# Designing a minibinder for a Minwuia acetyltransferase

The target is a GNAT family N-acetyltransferase from Minwuia.

Target sequence: MAETAVVRVAEGPSEIAVAKRFFLDYAASLDVDLCYQGFDQEMARFPGEYRPPKGALLLAWKGDEPVGVVGLRPHASGAAEMKRLYLTDTARGTGLGRRLAAAVVERARDLGYPGVVLDTLTSMTAAQGIYRKMGFREYLPAADGGHPDLLYFRLGF

Starting binder: SELSEEERELKRIRRVRYLRKFREFAIERVARILKEIESEEELEELRKELRPFIESALKQYGGGESEGLDVDEIVEEAKERVREEER

Computed backbone of the complex, before any changes:
């Protein structure tokens, strides 16, 4: 019998440390230079903008084993920004990625944001499909211009 | 800033090449968004977002010249691509 995963907000120093480790694992799993420019500063300040009351870190757990992470932080548009969605190998393909994304959306709504934005690589077609099924729509970012290797999605409330 | 004539021409060529690539990138993005649009309100929002998207590119890459980076032209080109893909 497969153990049902639990998604919840990271609380306390030990769970924040788990989230940080998964953010590092996320960065290590990518083969693009886009993450290096600011990621080191993000890690040096961690949890930084992901801390309450405007931010959150969510973890997925199979029993006592952490198996995934996602972050929520303020975005310059006024929306919440979903960042660094990552699952361990054993958690992939189980629907948990969508559950983490949905949990960020609900958290953003609970925190009073008008919506959620995210960016993702053009090569990450499975993630793109999940976001579209959740009601995210592609848009053109106004500030700082769009990066050619990224797609930008938003969900309005 | 006393650029030689050769240096000025090379800079102009690089600028033209870059803006052409951005135009294609913009058309591609707009075409994808058009395939998801379900209302005239969404189309109007796309037009409103496209202008600052273009202005950001013009500001970043200099020149201020907008030929070939027009909102209406990019939208119409993107619509044509969507029609061609549906064949």
């Amino acid at each position: 019998m497969a153990e049902t995963a639990v998604v919840r907000v990271a609380e306390g120093p030990s769970e924040i440390a788990v989230a940080k480790r998964f953010f590092l694992d996320y960065a290590a799993s990518l083969d693009v230079d886009l993450c290096y420019q600011g990621f080191d500063q993000e890690m040096a300040r961690f949890p930084g903008e992901y801390r309450p009351p405007k931010g959150a870190l969510l973890l997925a757990w199979k029993g006592d084993e952490p198996v995934g992470v996602v972050g929520l932080r303020p975005h310059a548009s006024g929306a919440a920004e979903m960042k660094r969605l990552y699952l361990t190998d054993t958690a992939r393909g189980t629907g948990l990625g969508r559950r983490l994304a949905a949990a960020v959306v609900e958290r953003a709504r609970d925190l009073g944001y008008p919506g959620v934005v995210l960016d993702t690589l053009t090569s990450m077609t499975a993630a793109q499909g999940i976001y579209r099924k959740m009601g995210f729509r592609e848009y053109l970012p106004a500030a700082d211009g769009g990066h050619p290797d990224l797609l930008y999605f938003r969900l309005g409330f | 800033s006393e650029l030689s004539e050769e240096e000025r021409e090379l800079k102009r060529i690089r600028r033209v090449r870059y803006l052409r690539k951005f135009r294609e990138f913009a058309i591609e993005r707009v075409a994808r968004i058009l395939k998801e649009i379900e209302s005239e309100e969404e189309l109007e929002e796309l037009r409103k977002e496209l202008r600052p998207f273009i202005e950001s590119a013009l500001k970043q890459y200099g020149g201020g010249e907008s030929e070939g980076l027009d909102v209406d032209e990019i939208v119409e080109e993107a619509k044509e691509r969507v029609r061609e893909e549906e064949r």

All structures and outcomes here are computed, and none has been measured in a lab.

## 1. What does E38L/E49D do to the starting design?

Prediction: The modelled interface deteriorates, and the starting design remains the reference.

Binder E38, in a loop, only grazes target R137, while E49 in helix 2 forms a salt bridge with target R154. Aspartate's shorter reach might weaken that bridge, but the mutant cannot be placed reliably, so the cause is uncertain.

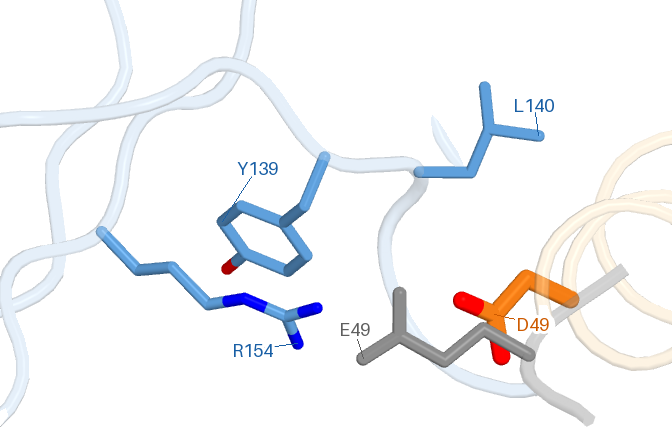
E49D near target Y139, L140 and R154, with the old side chain gray, the new one orange and target residues blue. Throughout, dashed lines are the polar contacts of just the one model drawn; the text follows the consensus of the predictions, so the two can differ.

## 2. How does R12Y fare?

Prediction: The modelled interface improves, making this mutant the reference.

Neither arginine nor tyrosine at this helix 1 position touches the target consistently, and binder S56 loses its hydrogen bond to the backbone of target G145. The contacts do not explain the gain.

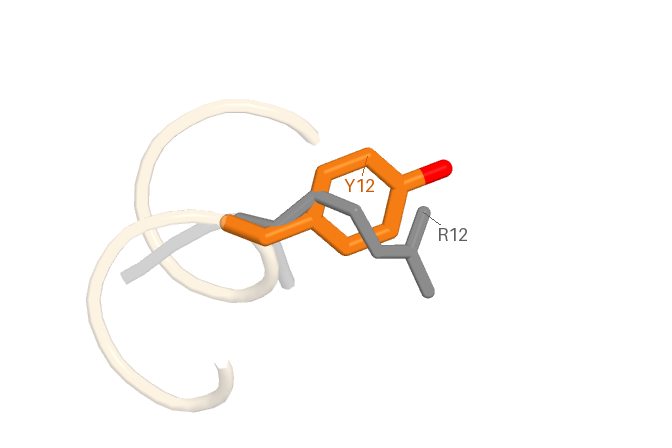
R12Y, with no target residue close enough to draw.

## 3. What happens with Y18F/K21R/F53Y?

Prediction: The modelled interface deteriorates, so the reference stands.

Binder positions 18 and 21, in helix 1, make no lasting contact before or after. In helix 2, Y53 keeps the phenylalanine's contacts with target L140 and P141 and trades G146 for G145, hydrogen-bonding to its backbone. Nothing here clearly accounts for the decline.

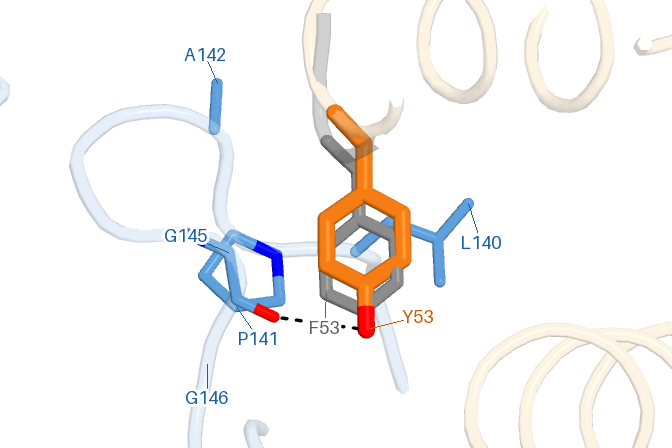
F53Y beside target L140, P141, A142, G145 and G146.

## 4. What about K11E/F53Y/A57S?

Prediction: This time the modelled interface improves, and all three mutations carry forward.

Binder position 11 stays clear of the target, and Y53 rests on target L140 and P141. In helix 2, A57 only brushed target G146, whereas serine hydrogen-bonds to its backbone and touches G145. Binder R29 also gains a salt bridge with target E138. A small hydroxyl plausibly suits this glycine-rich loop, though its contribution is not isolated.

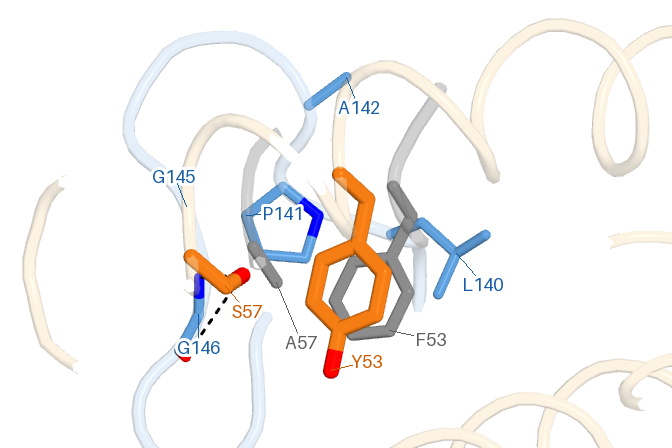
F53Y and A57S beside target L140, P141, A142, G145 and G146.

## 5. Where does I33V/L50E/Y53F lead?

Prediction: The modelled interface deteriorates sharply, and the mutant is discarded.

In the reference, binder I33 (helix 1), L50 and Y53 (helix 2) all meet target L140. The mutant has no dependable binding position. Putting a charged glutamate against that leucine is a likely cause, but the other mutations may contribute.

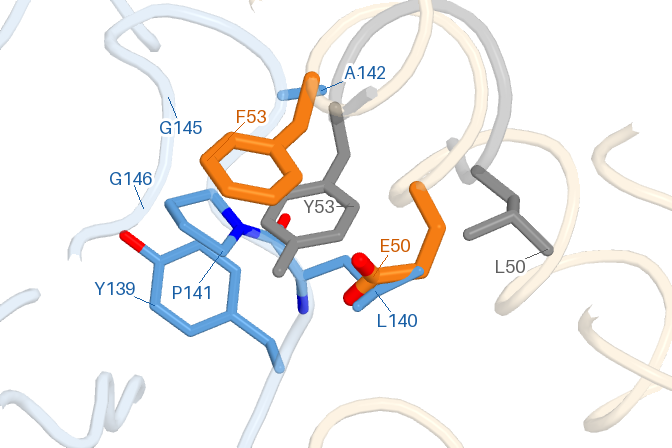
Y53F and L50E laid onto the earlier pose, near target Y139, L140, P141, A142, G145 and G146.

## 6. What is the effect of F25A?

Prediction: The modelled interface improves, and A25 joins the reference.

Alanine keeps the phenylalanine's contact between helix 1 and target P148. Binder K21 now reaches P148 too and forms a salt bridge with target D149, although binder E49 loses its bridge to target R154. Removing the ring may let the target loop settle closer.

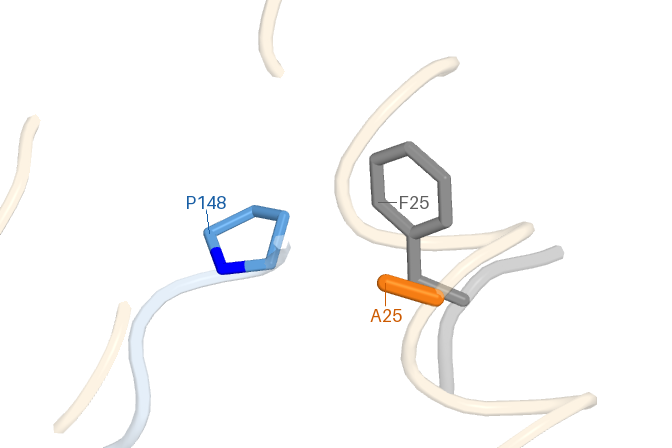
F25A beside target P148.

## 7. How does Y18F/Q60K compare?

Prediction: Both mutations are kept, as the modelled interface improves.

Binder position 18 now lies against target P148, with or without its hydroxyl. In helix 2, Q60 hardly reaches target D144, while lysine forms a salt bridge with it and a hydrogen bond to its backbone. Charge pairing is a plausible explanation, though neither mutation is tested alone.

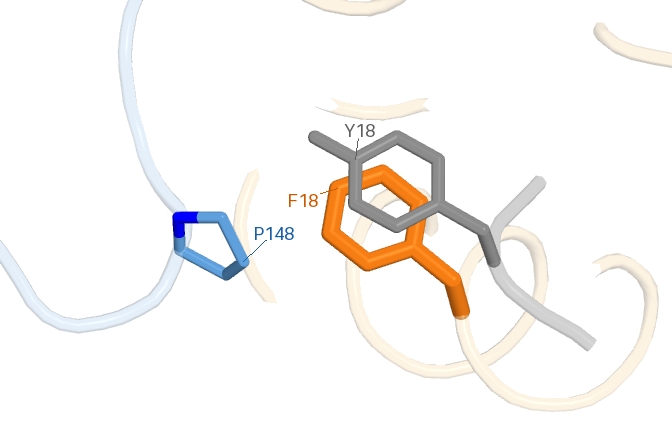
Y18F beside target P148.

## 8. What comes of I33L/I37V/P52G?

Prediction: The modelled interface improves, giving a new reference.

Binder L33 keeps contact with target E138 and L140 but leaves Y139. Loop position 37 loses a faint touch on target R137, and position 52 in helix 2 still only skims target A142. Elsewhere, binder F22 and R29 gain contacts with target P148, while R29 gives up others, including its bridge to target E138. A closer fit around the proline may be the benefit, with no single mutation clearly responsible.

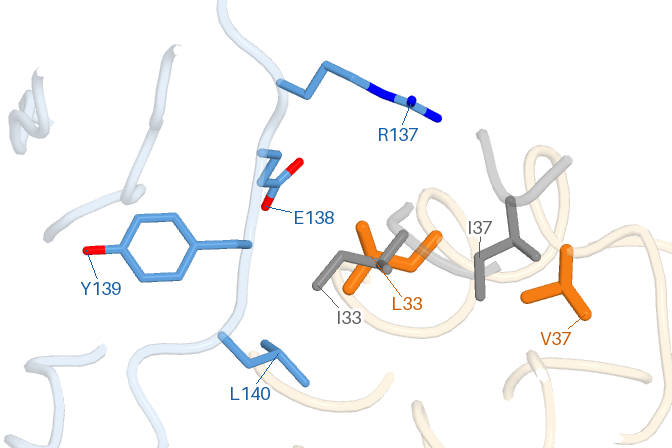
I33L and I37V near target R137, E138, Y139 and L140.

## 9. Does E36N make a difference?

Prediction: The modelled interface is about the same, so E36 stays.

By now this helix 1 glutamate only grazes target R137, and asparagine makes no regular contact. The charge seems to contribute little.

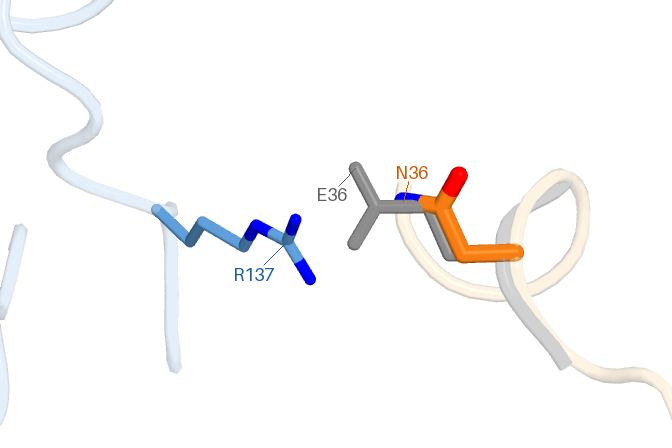
E36N near target R137.

## 10. And E36D?

Prediction: Again the modelled interface holds level, and the reference is retained.

Aspartate keeps the charge and the marginal contact with target R137, suggesting that side-chain length matters little here too.

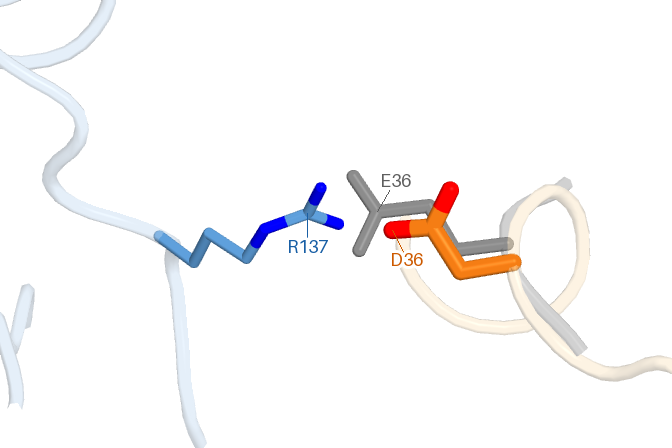
E36D near target R137.

## 11. What does A25E change?

Prediction: The modelled interface is essentially unchanged, and alanine stays.

Glutamate touches target P148, as alanine does. Its flexible chain may avoid the crowding that the earlier phenylalanine could have caused.

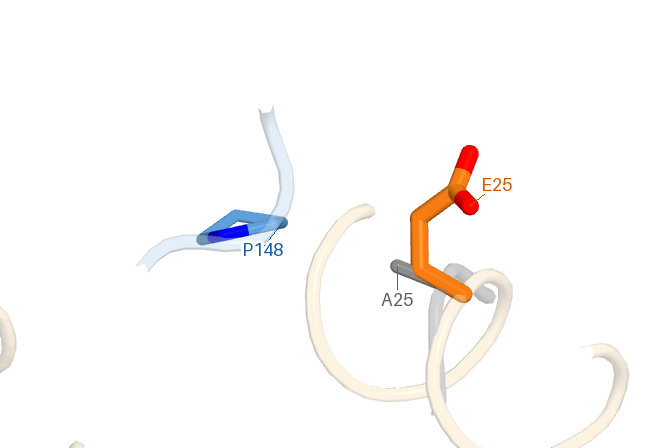
A25E beside target P148.

## 12. How does E5P/K21R/R29K turn out?

Prediction: The modelled interface neither improves nor deteriorates appreciably, and nothing is carried forward.

Binder position 5 stays off the interface. R21 preserves the salt bridge with target D149 but leaves P148. K29 keeps the arginine's hydrogen bond to the backbone of target L150, exchanging contacts with target P148 and L151 for L140. Both swaps in charged residues preserve a long, positive side chain, which may explain the tolerance.

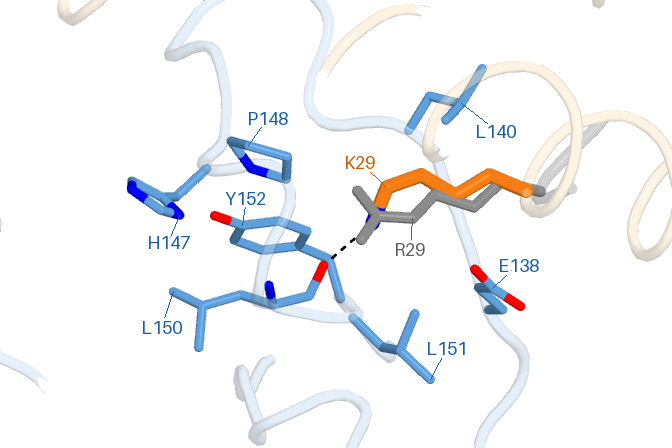
R29K among target E138, L140, H147, P148, L150, L151 and Y152.

## 13. What follows from L33F/S57W?

Prediction: The modelled interface deteriorates, leaving the reference in place.

Binder F33 adds target Y139 to the leucine's contacts. W57, however, loses the serine's hydrogen bond to target G146 and only skims the loop. Binder S56 loses its bond to target A142, and binder F22 leaves target P148. The added bulk may disturb the fit along this loop.

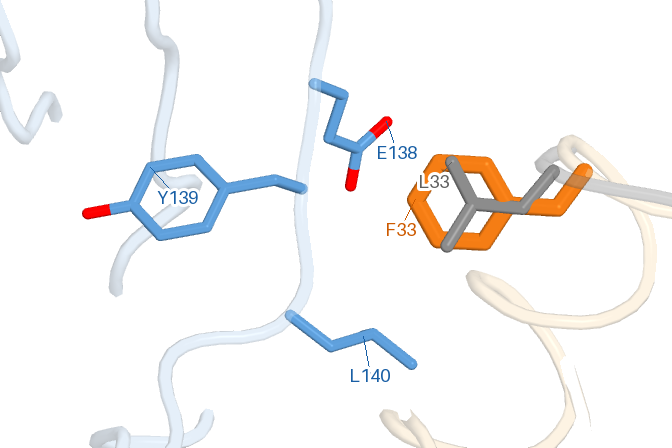
L33F beside target E138, Y139 and L140.

## 14. How does F22L/V30A/E36L perform?

Prediction: The mutant is set aside because the modelled interface deteriorates.

All three sites lie in helix 1. Leucine only brushes target P148, where F22 sat firmly, and positions 30 and 36 lose faint contacts with target L140 and R137, respectively. Losing the ring is a reasonable suspect, since aromatics stack well against proline.

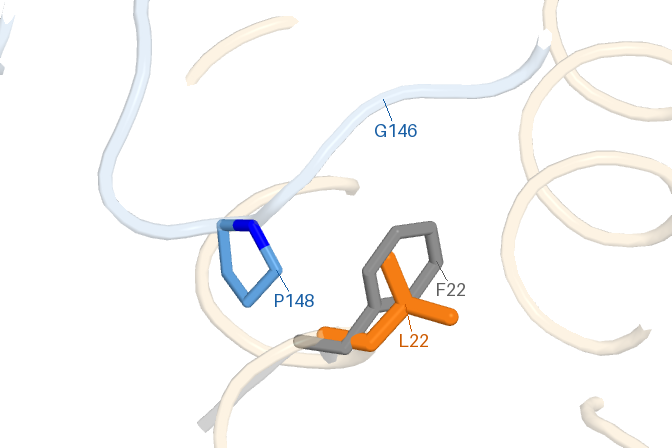
F22L near target G146 and P148.

## 15. What does F22Q do alone?

Prediction: The modelled interface deteriorates, so F22 is retained.

Glutamine makes only glancing contact with target G146, H147 and P148. This isolated change supports the inference that the proline favors a flat, nonpolar ring at binder position 22.

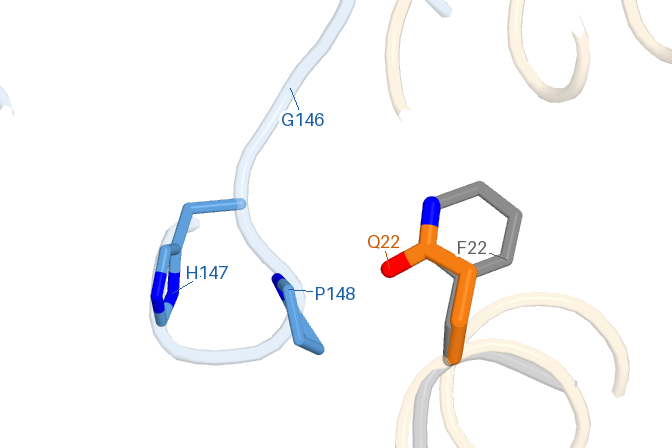
F22Q near target G146, H147 and P148.

## 16. What happens with L50D?

Prediction: The modelled interface deteriorates by a wide margin, and L50 stays.

Aspartate still touches target L140, but replaces a hydrophobic pairing with a charge that is probably costly to shield from water. The same reasoning fits the earlier mutant containing L50E.

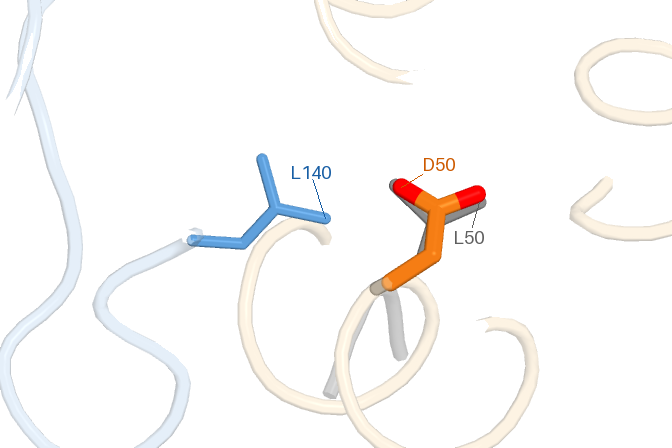
L50D beside target L140.

## 17. How does R29Y/R32Q/E36D fare?

Prediction: The modelled interface deteriorates severely, and the reference is kept.

The binder shifts. Y29 abandons the arginine's hydrogen bonds to the backbone of target P148 and L150, bonding instead to that of Y139 and Y152. In the same helix, Q32 loses the salt bridge with target E138, and D36 drifts from target R137. Since E36D alone is neutral, the lost arginines are the likelier cause.

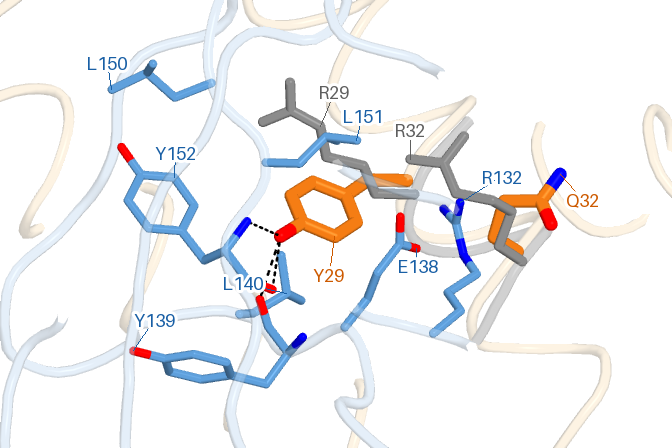
R29Y and R32Q among target R132, E138, Y139, L140, L150, L151 and Y152.

## 18. What is the result of R29I/L46A/Y53R?

Prediction: Here the modelled interface deteriorates drastically, and the mutant is dropped.

No trustworthy binding position emerges. Isoleucine's side chain cannot make the hydrogen bonds of binder R29, and arginine replaces the Y53 ring that covered target L140 and P141. Binder L46, in helix 2, only grazed L140. The individual effects cannot be separated.

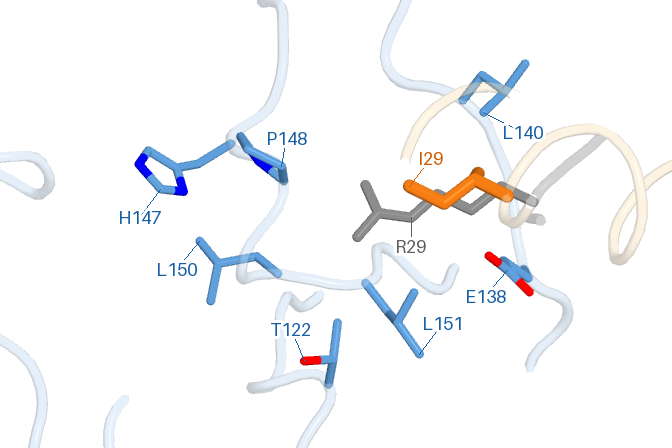
R29I laid onto the earlier pose, near target T122, E138, L140, H147, P148, L150 and L151.

## What does this target want from a binder?

The best design is mutant 8, whose modelled interface is confidently placed and far better than the starting one. It carries K11E/R12Y/Y18F/F25A/I33L/I37V/P52G/F53Y/A57S/Q60K.

Final binder: SELSEEERELEYIRRVRFLRKFREAAIERVARLLKEVESEEELEELRKELRGYIESSLKKYGGGESEGLDVDEIVEEAKERVREEER

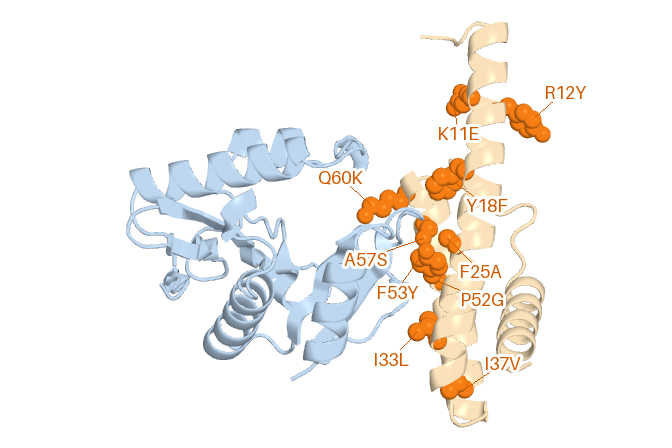
The final complex, with the target pale blue, the binder pale orange and side chains that differ from the start as orange spheres.

The predictions favor nonpolar cover for two target loop residues. L140 is met by binder L33, L50 and Y53. P148 is surrounded by binder F18, K21, F22 and A25, with a ring preferred at 22 and alanine or glutamate faring better than phenylalanine at 25. Binder Y61 adds contact with target Y36, G146 and H147.

They also favor hydrogen bonds to the target's backbone: from small serines at binder positions 56 and 57 to A142, A143 and G146, and from a long, positive side chain at 29 to L150. Binder K21 and R32 pair with target D149 and E138, whereas the earlier K60 salt bridge does not persist in the final model. Binder position 36 appears forgiving.

The models argue most directly against an acid at binder position 50 and against giving up the ring at 22. Evidence from combined mutations also cautions against bulk at 57, uncharged replacements at 29 and 32, and arginine at 53.